# Binding a strand edge and its neighboring helices on a thioesterase

The site on this thioesterase from Rhodobacterales posed a mixed chemical problem. An exposed strand offered backbone groups in need of hydrogen-bond partners, while the helices and loops beside it interspersed aromatic rings with polar and charged side chains. A 91-residue minibinder had to accommodate both surfaces.

Target sequence: MTNSPALGVTDLQSILQENFADWVRALDLTVTEASPEAVELHMPLAPHLARVGGIVSGQALAALADTSMVLAAVAHAGEMRMFATTDLHTQFLRPGVGSAILCRAEVVRAGRALVFARADMREESSGKLVASATATFYAP

Starting binder sequence: HDEVRTRTATRTYTSDDGNEEVTLTITYTKDPEGLRDLRVRFDYGDGEKMPPVPFAYLVPADFDDDPFDDDFDVDAFARSFDDFLSRYLNR

Folding the sequences together gives this model.
């Protein structure tokens, strides 16, 4: 028997809107899927995120990946916890273009102090993999 | 032409009172097949407890980089963290 239901899309969206820095909220991220096993976020490619020839910024992709993986860690834990990123590793595989990027993130392994996560980022319309990422979080 | 190229920048930030320190290490690698690899690592030192903030509070928001630029400037990317990390350490 659990003391609370699993965190859903609305719960994670509220966490994103209330607890992340203003510039992350300027990415206009929407949580589209949420479960203890995985989360998915949608990032629209507004002009300020795709400045170089219509190619999405690597910094925007890194921020999307980090945010998605933190939310995956929160969903996995079933409660809001403060995670500090100690390592973020992003692999850029193809230039991201089009109207939006979908990022799917999951916890690979969670311990008492360390959480390992991964994410895949795809163009919404084509499904092509633009980037992948892994992260390590510290959670006291 | 057929070699792996790696560039690294390291910056250390210290609080005004000298009690807290963060070392940022950024590594950018290009392989001959055109893959690009960006690693950002934060080392929070031995001063205070690990900060309870997501990475997104630590990443600057200028979005003017091209991840596929052959001349990706890791030093400029690392410097883009200066204002945020200085504020974080002096919070």

All structures were computed rather than measured, so every effect on binding is a prediction.

The binder's third strand paired with the target strand running from Thr86 to Phe92, and a long binder loop crossed the adjacent helices. Each round placed one or two mutations in the running best binder.

## The loop across the helices

Round 1 put phenylalanine in place of Asp65, a loop residue that touched and hydrogen-bonded to target Ser57 and the backbone of Gly58 and Gln59. The predicted effect on binding was positive, and the mutation was carried forward. Phe65 made a backbone hydrogen bond to target Gly58 and lay against Gly58, Gln59 and Phe92. Burying a nonpolar ring there probably outweighed the lost polar bonds.

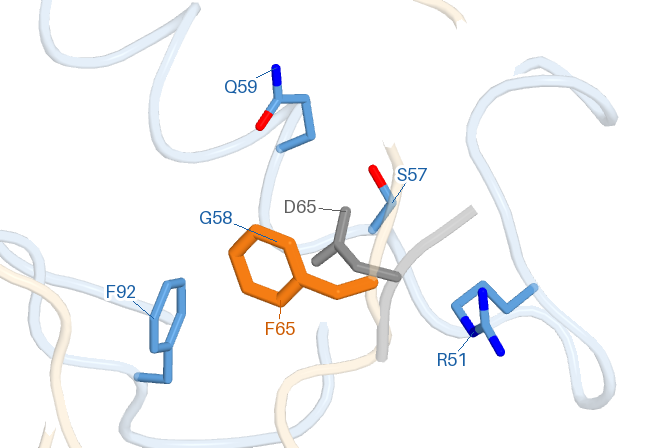
Phenylalanine (orange) in place of binder Asp65 (gray), with target Ser57, Gly58, Gln59 and Phe92 (blue). Here and below, any dashes link polar atoms that lie close in one sampled model; some don't hold up in repeat predictions, and the text doesn't count them.

Round 2 tried phenylalanine in place of Val59, which touched target Gln59 and hydrogen-bonded through its backbone to Trp23. The variant was predicted to perform like the running best and was set aside. The ring additionally reached target Ala62 and Leu88, perhaps only offsetting the lost bond to Trp23.

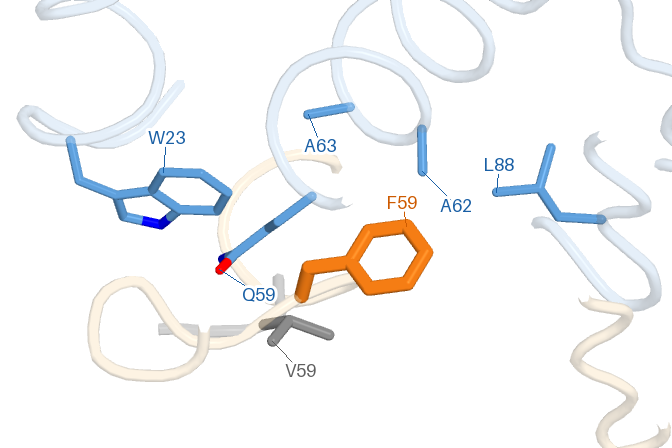
Phenylalanine in place of binder Val59, with target Trp23, Gln59, Ala62 and Leu88.

Round 3 combined histidine in place of Ala61, which touched target Trp23, with asparagine in place of Phe84, a helix residue without steady target contact. Following these mutations, modeled binding was enhanced, and both were kept. His61 rested against target Asp22 and Trp23, hydrogen-bonding to Trp23 and, through its backbone, to Gln59. These contacts offered a plausible explanation, but neither mutation was tested alone.

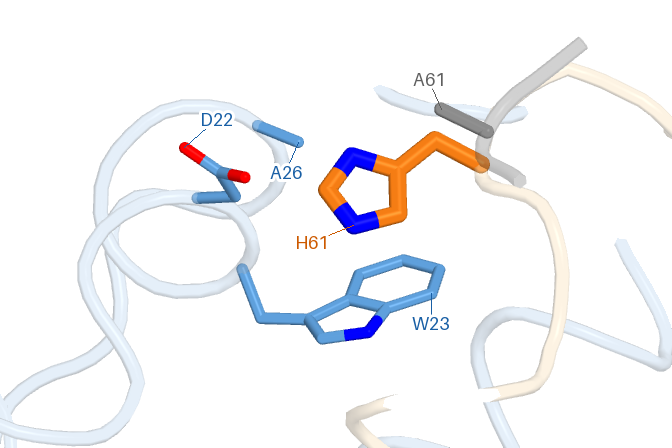
Histidine in place of binder Ala61, with target Asp22, Trp23 and Ala26.

## The paired strand and the adjoining loop

Round 4 introduced tyrosine in place of Val40, whose backbone paired with target Leu88, and histidine in place of Val59, then touching target Trp23. The computed effect on binding was strongly negative, and both were dropped. Tyr40 kept the pairing and pressed against Leu88, while His59 added a hydrogen bond to target Asp66. Crowding at the strand or burial of a polar ring might have been responsible.

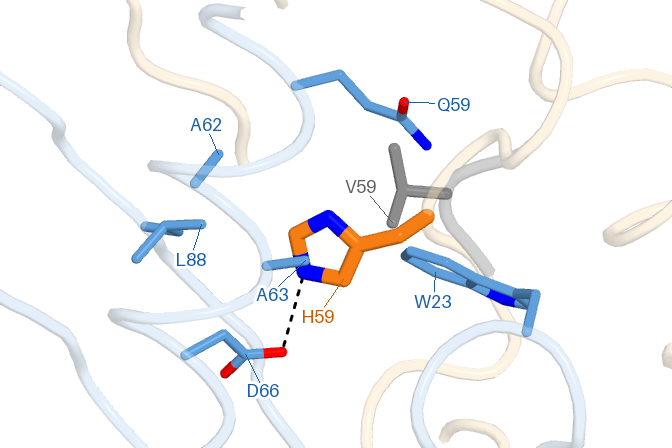
Histidine in place of binder Val59, with target Trp23, Gln59 and Asp66.

Round 5 put leucine in place of Tyr57, a loop residue that contacted target Asn19 and Phe20 and hydrogen-bonded to the Asn19 backbone. In the prediction, this binder matched the running best without replacing it. Leu57 touched target Phe20 and Ala21, suggesting that nonpolar contact could substitute for the hydrogen bond.

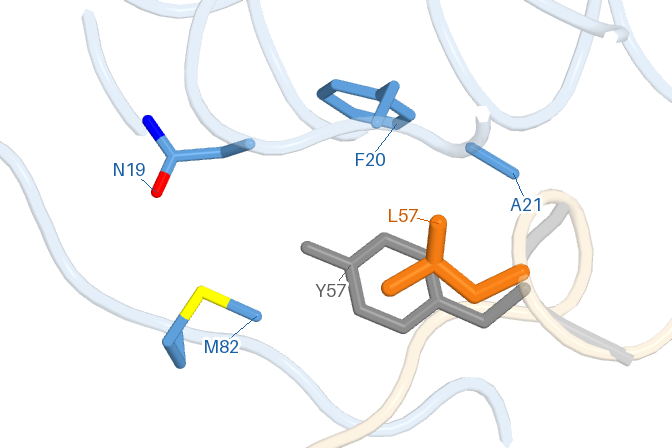
Leucine in place of binder Tyr57, with target Asn19, Phe20 and Ala21.

Round 6 brought tryptophan in place of Arg36 and histidine in place of Phe55. Arg36 touched target Phe92 and paired with its backbone. Phe55 nestled among target Ala62, Ala63, Asp66, Thr85 and Leu88, its backbone bonding to Asp66 and Thr85. Following these mutations, predicted binding was greatly reduced, and neither was retained. Trp36 preserved the arginine's contacts, but His55 touched only target Phe20. Vacating the pocket was a likely cause, although the pair left this unproven.

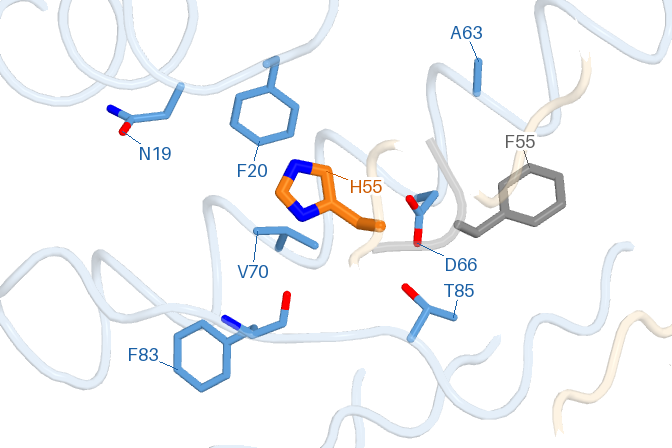
Histidine in place of binder Phe55, with target Phe20, Ala63, Asp66 and Thr85.

Round 7 tested phenylalanine in place of Leu35, a strand residue lying against target Leu93. The modeled effect on binding was neutral, so leucine stayed. Phe35 met the same residue, and its larger surface apparently added little.

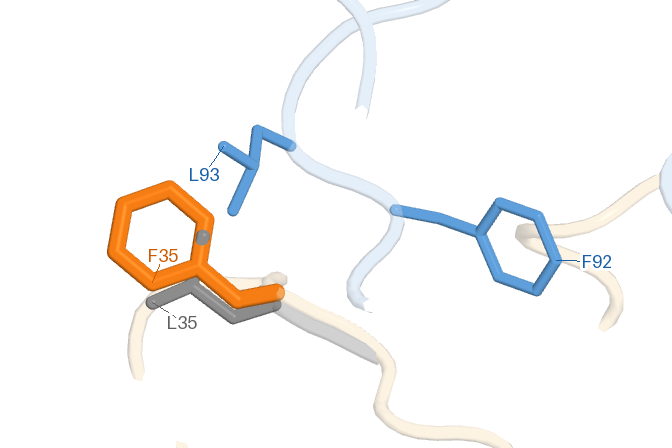
Phenylalanine in place of binder Leu35, with target Phe92 and Leu93.

Round 8 put tyrosine in place of Phe65, which contacted target Gly58, Gln59 and Phe92. This binder was predicted to underperform the running best and was discarded. Tyr65 kept those contacts and added a hydrogen bond to the Gly58 backbone. That bond may not have repaid the cost of stripping water from the hydroxyl group.

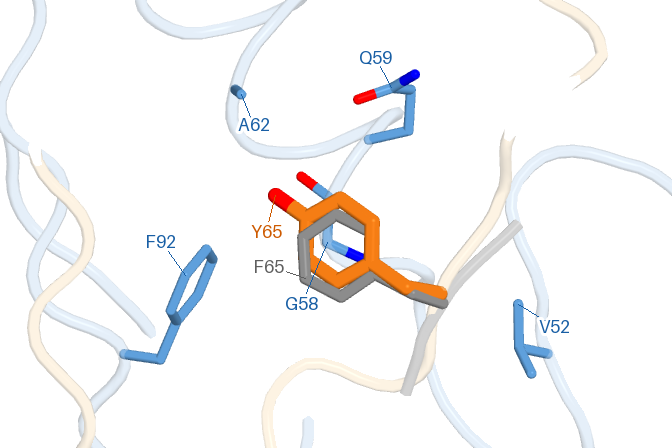
Tyrosine in place of binder Phe65, with target Gly58, Gln59 and Phe92.

Round 9 joined lysine in place of Leu35, which touched target Leu93, with tryptophan in place of Arg36, the partner of target Phe92. Afterward, computed binding was reduced, and the running best stood. Lys35 only grazed Phe92, while Trp36 kept the backbone pairing but lost the packing. Poorer coverage of this nonpolar patch was a possible cause, attributable to either mutation or both.

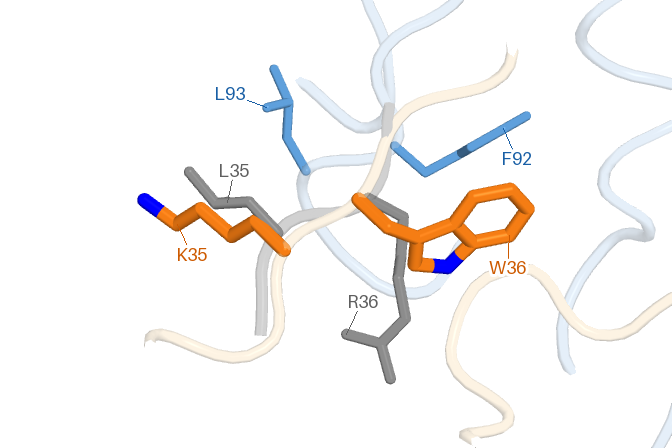
Lysine and tryptophan in place of binder Leu35 and Arg36, with target Phe92 and Leu93.

Round 10 tried leucine in place of Val40, the backbone partner of target Leu88. The predicted effect on binding was negative, and valine remained. The pairing survived, so local contacts did not explain the result, though some loop contacts with target Ser57 and Gln59 disappeared. Valine branches next to the backbone and may simply have fitted this strand better.

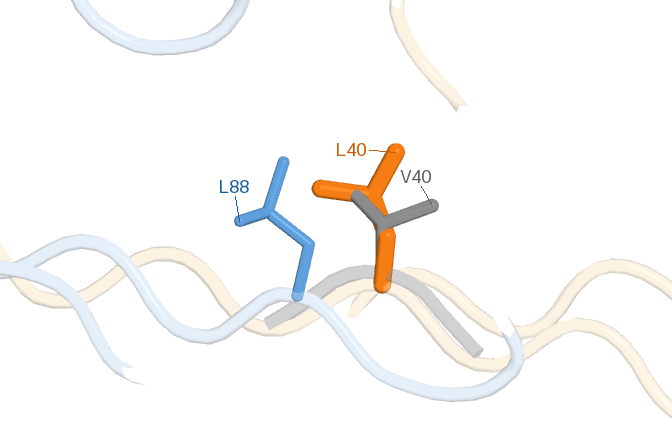
Leucine in place of binder Val40, with target Leu88.

## The flanks of the interface

Round 11 put isoleucine in place of Gly47, a loop residue with no lasting target contact. The binder outperformed the running best in the prediction and took its place. Ile47 lay against target Tyr138, probably burying nonpolar surface that glycine, lacking a side chain, could not reach.

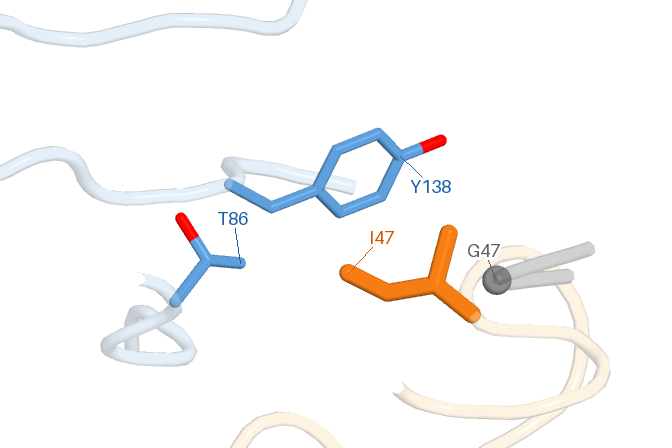
Isoleucine in place of binder Gly47, with target Thr86 and Tyr138.

Round 12 combined arginine in place of His61, which contacted target Asp22, Trp23 and Gln59, with histidine in place of Pro67, which touched target Ser57, Gly58 and Phe92. Following these mutations, modeled binding was reduced, and both were dropped. Arg61 retained only Trp23, and His67 made no steady contact. Either loss could have mattered, as could removing proline's rigidity.

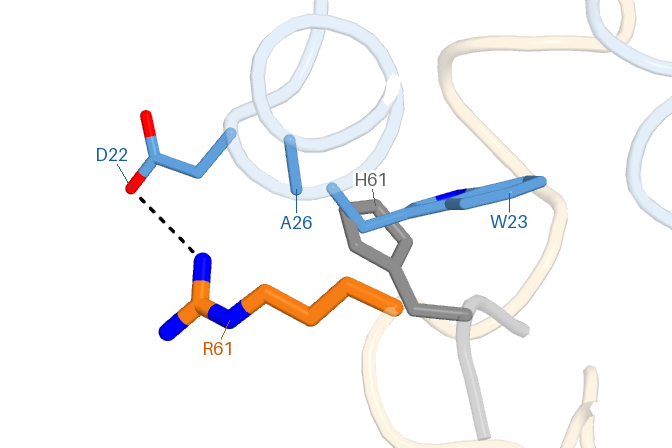
Arginine in place of binder His61, with target Asp22, Trp23 and Ala26.

## Side chains along the strand and loop

Round 13 tested serine in place of Arg39, a strand residue resting on target His89. The computed effect on binding was neutral, and arginine was retained. Ser39 still touched His89, suggesting that neither length nor positive charge was essential here.

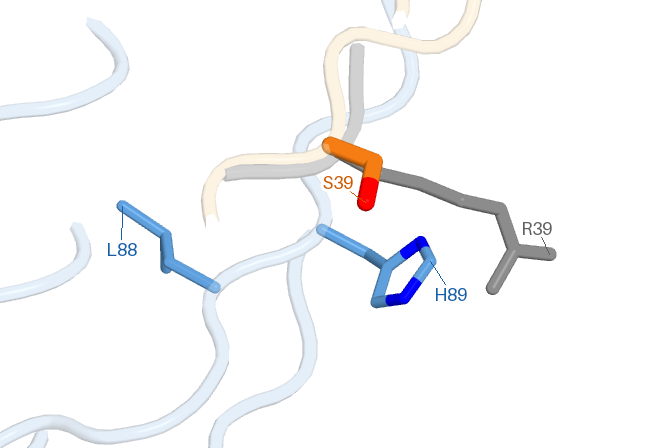
Serine in place of binder Arg39, with target Leu88 and His89.

Round 14 put serine in place of Asp64, a loop residue that touched target Ser57 and hydrogen-bonded to Gln59. The variant was expected to bind much like the running best and was not adopted. Ser64 merely brushed target Arg51, Ser57 and Gln59, so the aspartate's bond probably contributed little.

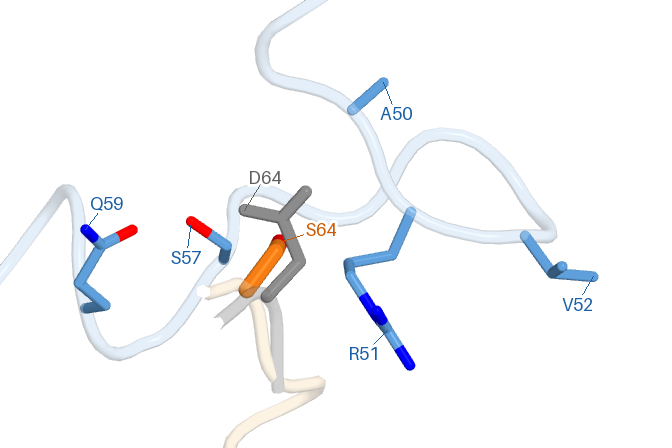
Serine in place of binder Asp64, with target Arg51, Ser57 and Gln59.

Round 15 tried phenylalanine in place of the same Asp64, again starting from contacts with target Ser57 and Gln59. Following this mutation, predicted binding was essentially unaltered, and aspartate stayed. Phe64 touched only Ser57. The position appeared tolerant of quite different sizes and polarities.

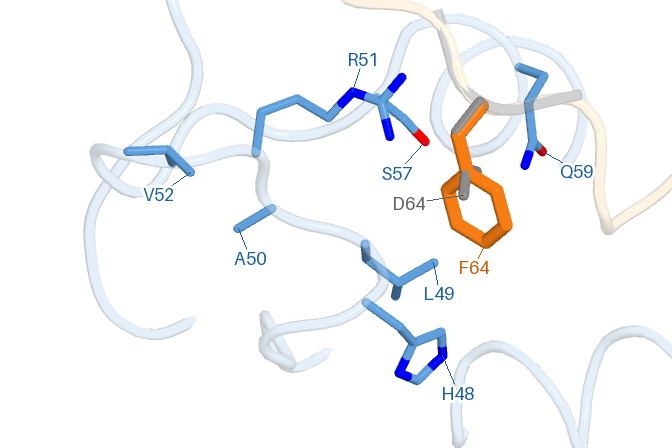
Phenylalanine in place of binder Asp64, with target Arg51, Ser57 and Gln59.

Round 16 introduced leucine in place of Asp37, a strand residue that touched and hydrogen-bonded to target His89. The modeled effect on binding was neutral, leaving the running best unchanged. Leu37 met target Gln91 instead, apparently an even trade.

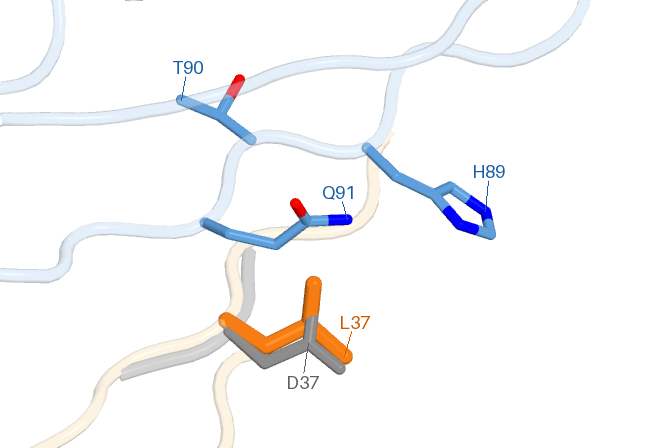
Leucine in place of binder Asp37, with target His89, Thr90 and Gln91.

Round 17 put tryptophan in place of Phe68, a loop residue covering target Phe92, Leu93, Arg94 and Pro95. The binder was predicted to perform like the running best and was set aside. Trp68 kept all these partners except Leu93, suggesting that either aromatic side chain could serve.

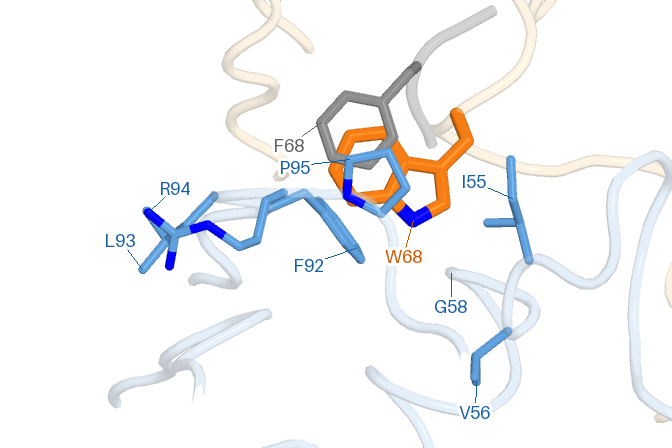
Tryptophan in place of binder Phe68, with target Phe92, Leu93, Arg94 and Pro95.

## The interface as a whole

The best design overall came from round 11 and carried Ile47, His61, Phe65 and Asn84. It was predicted to bind far better than the start, with a confidently modeled interface.

Final binder sequence: HDEVRTRTATRTYTSDDGNEEVTLTITYTKDPEGLRDLRVRFDYGDIEKMPPVPFAYLVPHDFDFDPFDDDFDVDAFARSFDDNLSRYLNR

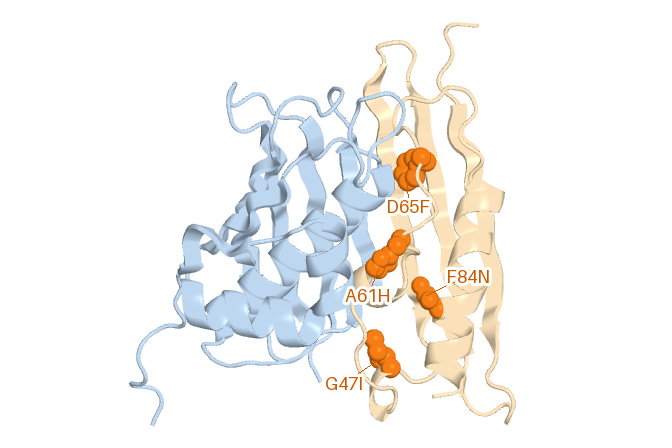
The final complex, with the target pale blue, the binder pale orange and side chains differing from the start as orange spheres.

The predictions favored a binder whose residues 36, 38, 40 and 42 paired with the target strand, supported by nonpolar side chains from the loop. These included phenylalanine at 65 beside target Gly58 and Phe92, isoleucine at 47 against target Tyr138, and an aromatic ring at 68. Paired mutations suggested, less firmly, phenylalanine at 55 in the pocket by target Leu88, histidine at 61 against target Trp23, and proline at 67.

Binder positions 37, 39, 57 and 64 tolerated the replacements tried, while 35 and 59 accepted another nonpolar residue. The predictions disfavored aspartate or tyrosine at 65 and leucine at 40. They also counseled against the combinations that put lysine at 35 with tryptophan at 36, arginine at 61 with histidine at 67, and, above all, histidine at 55 or 59.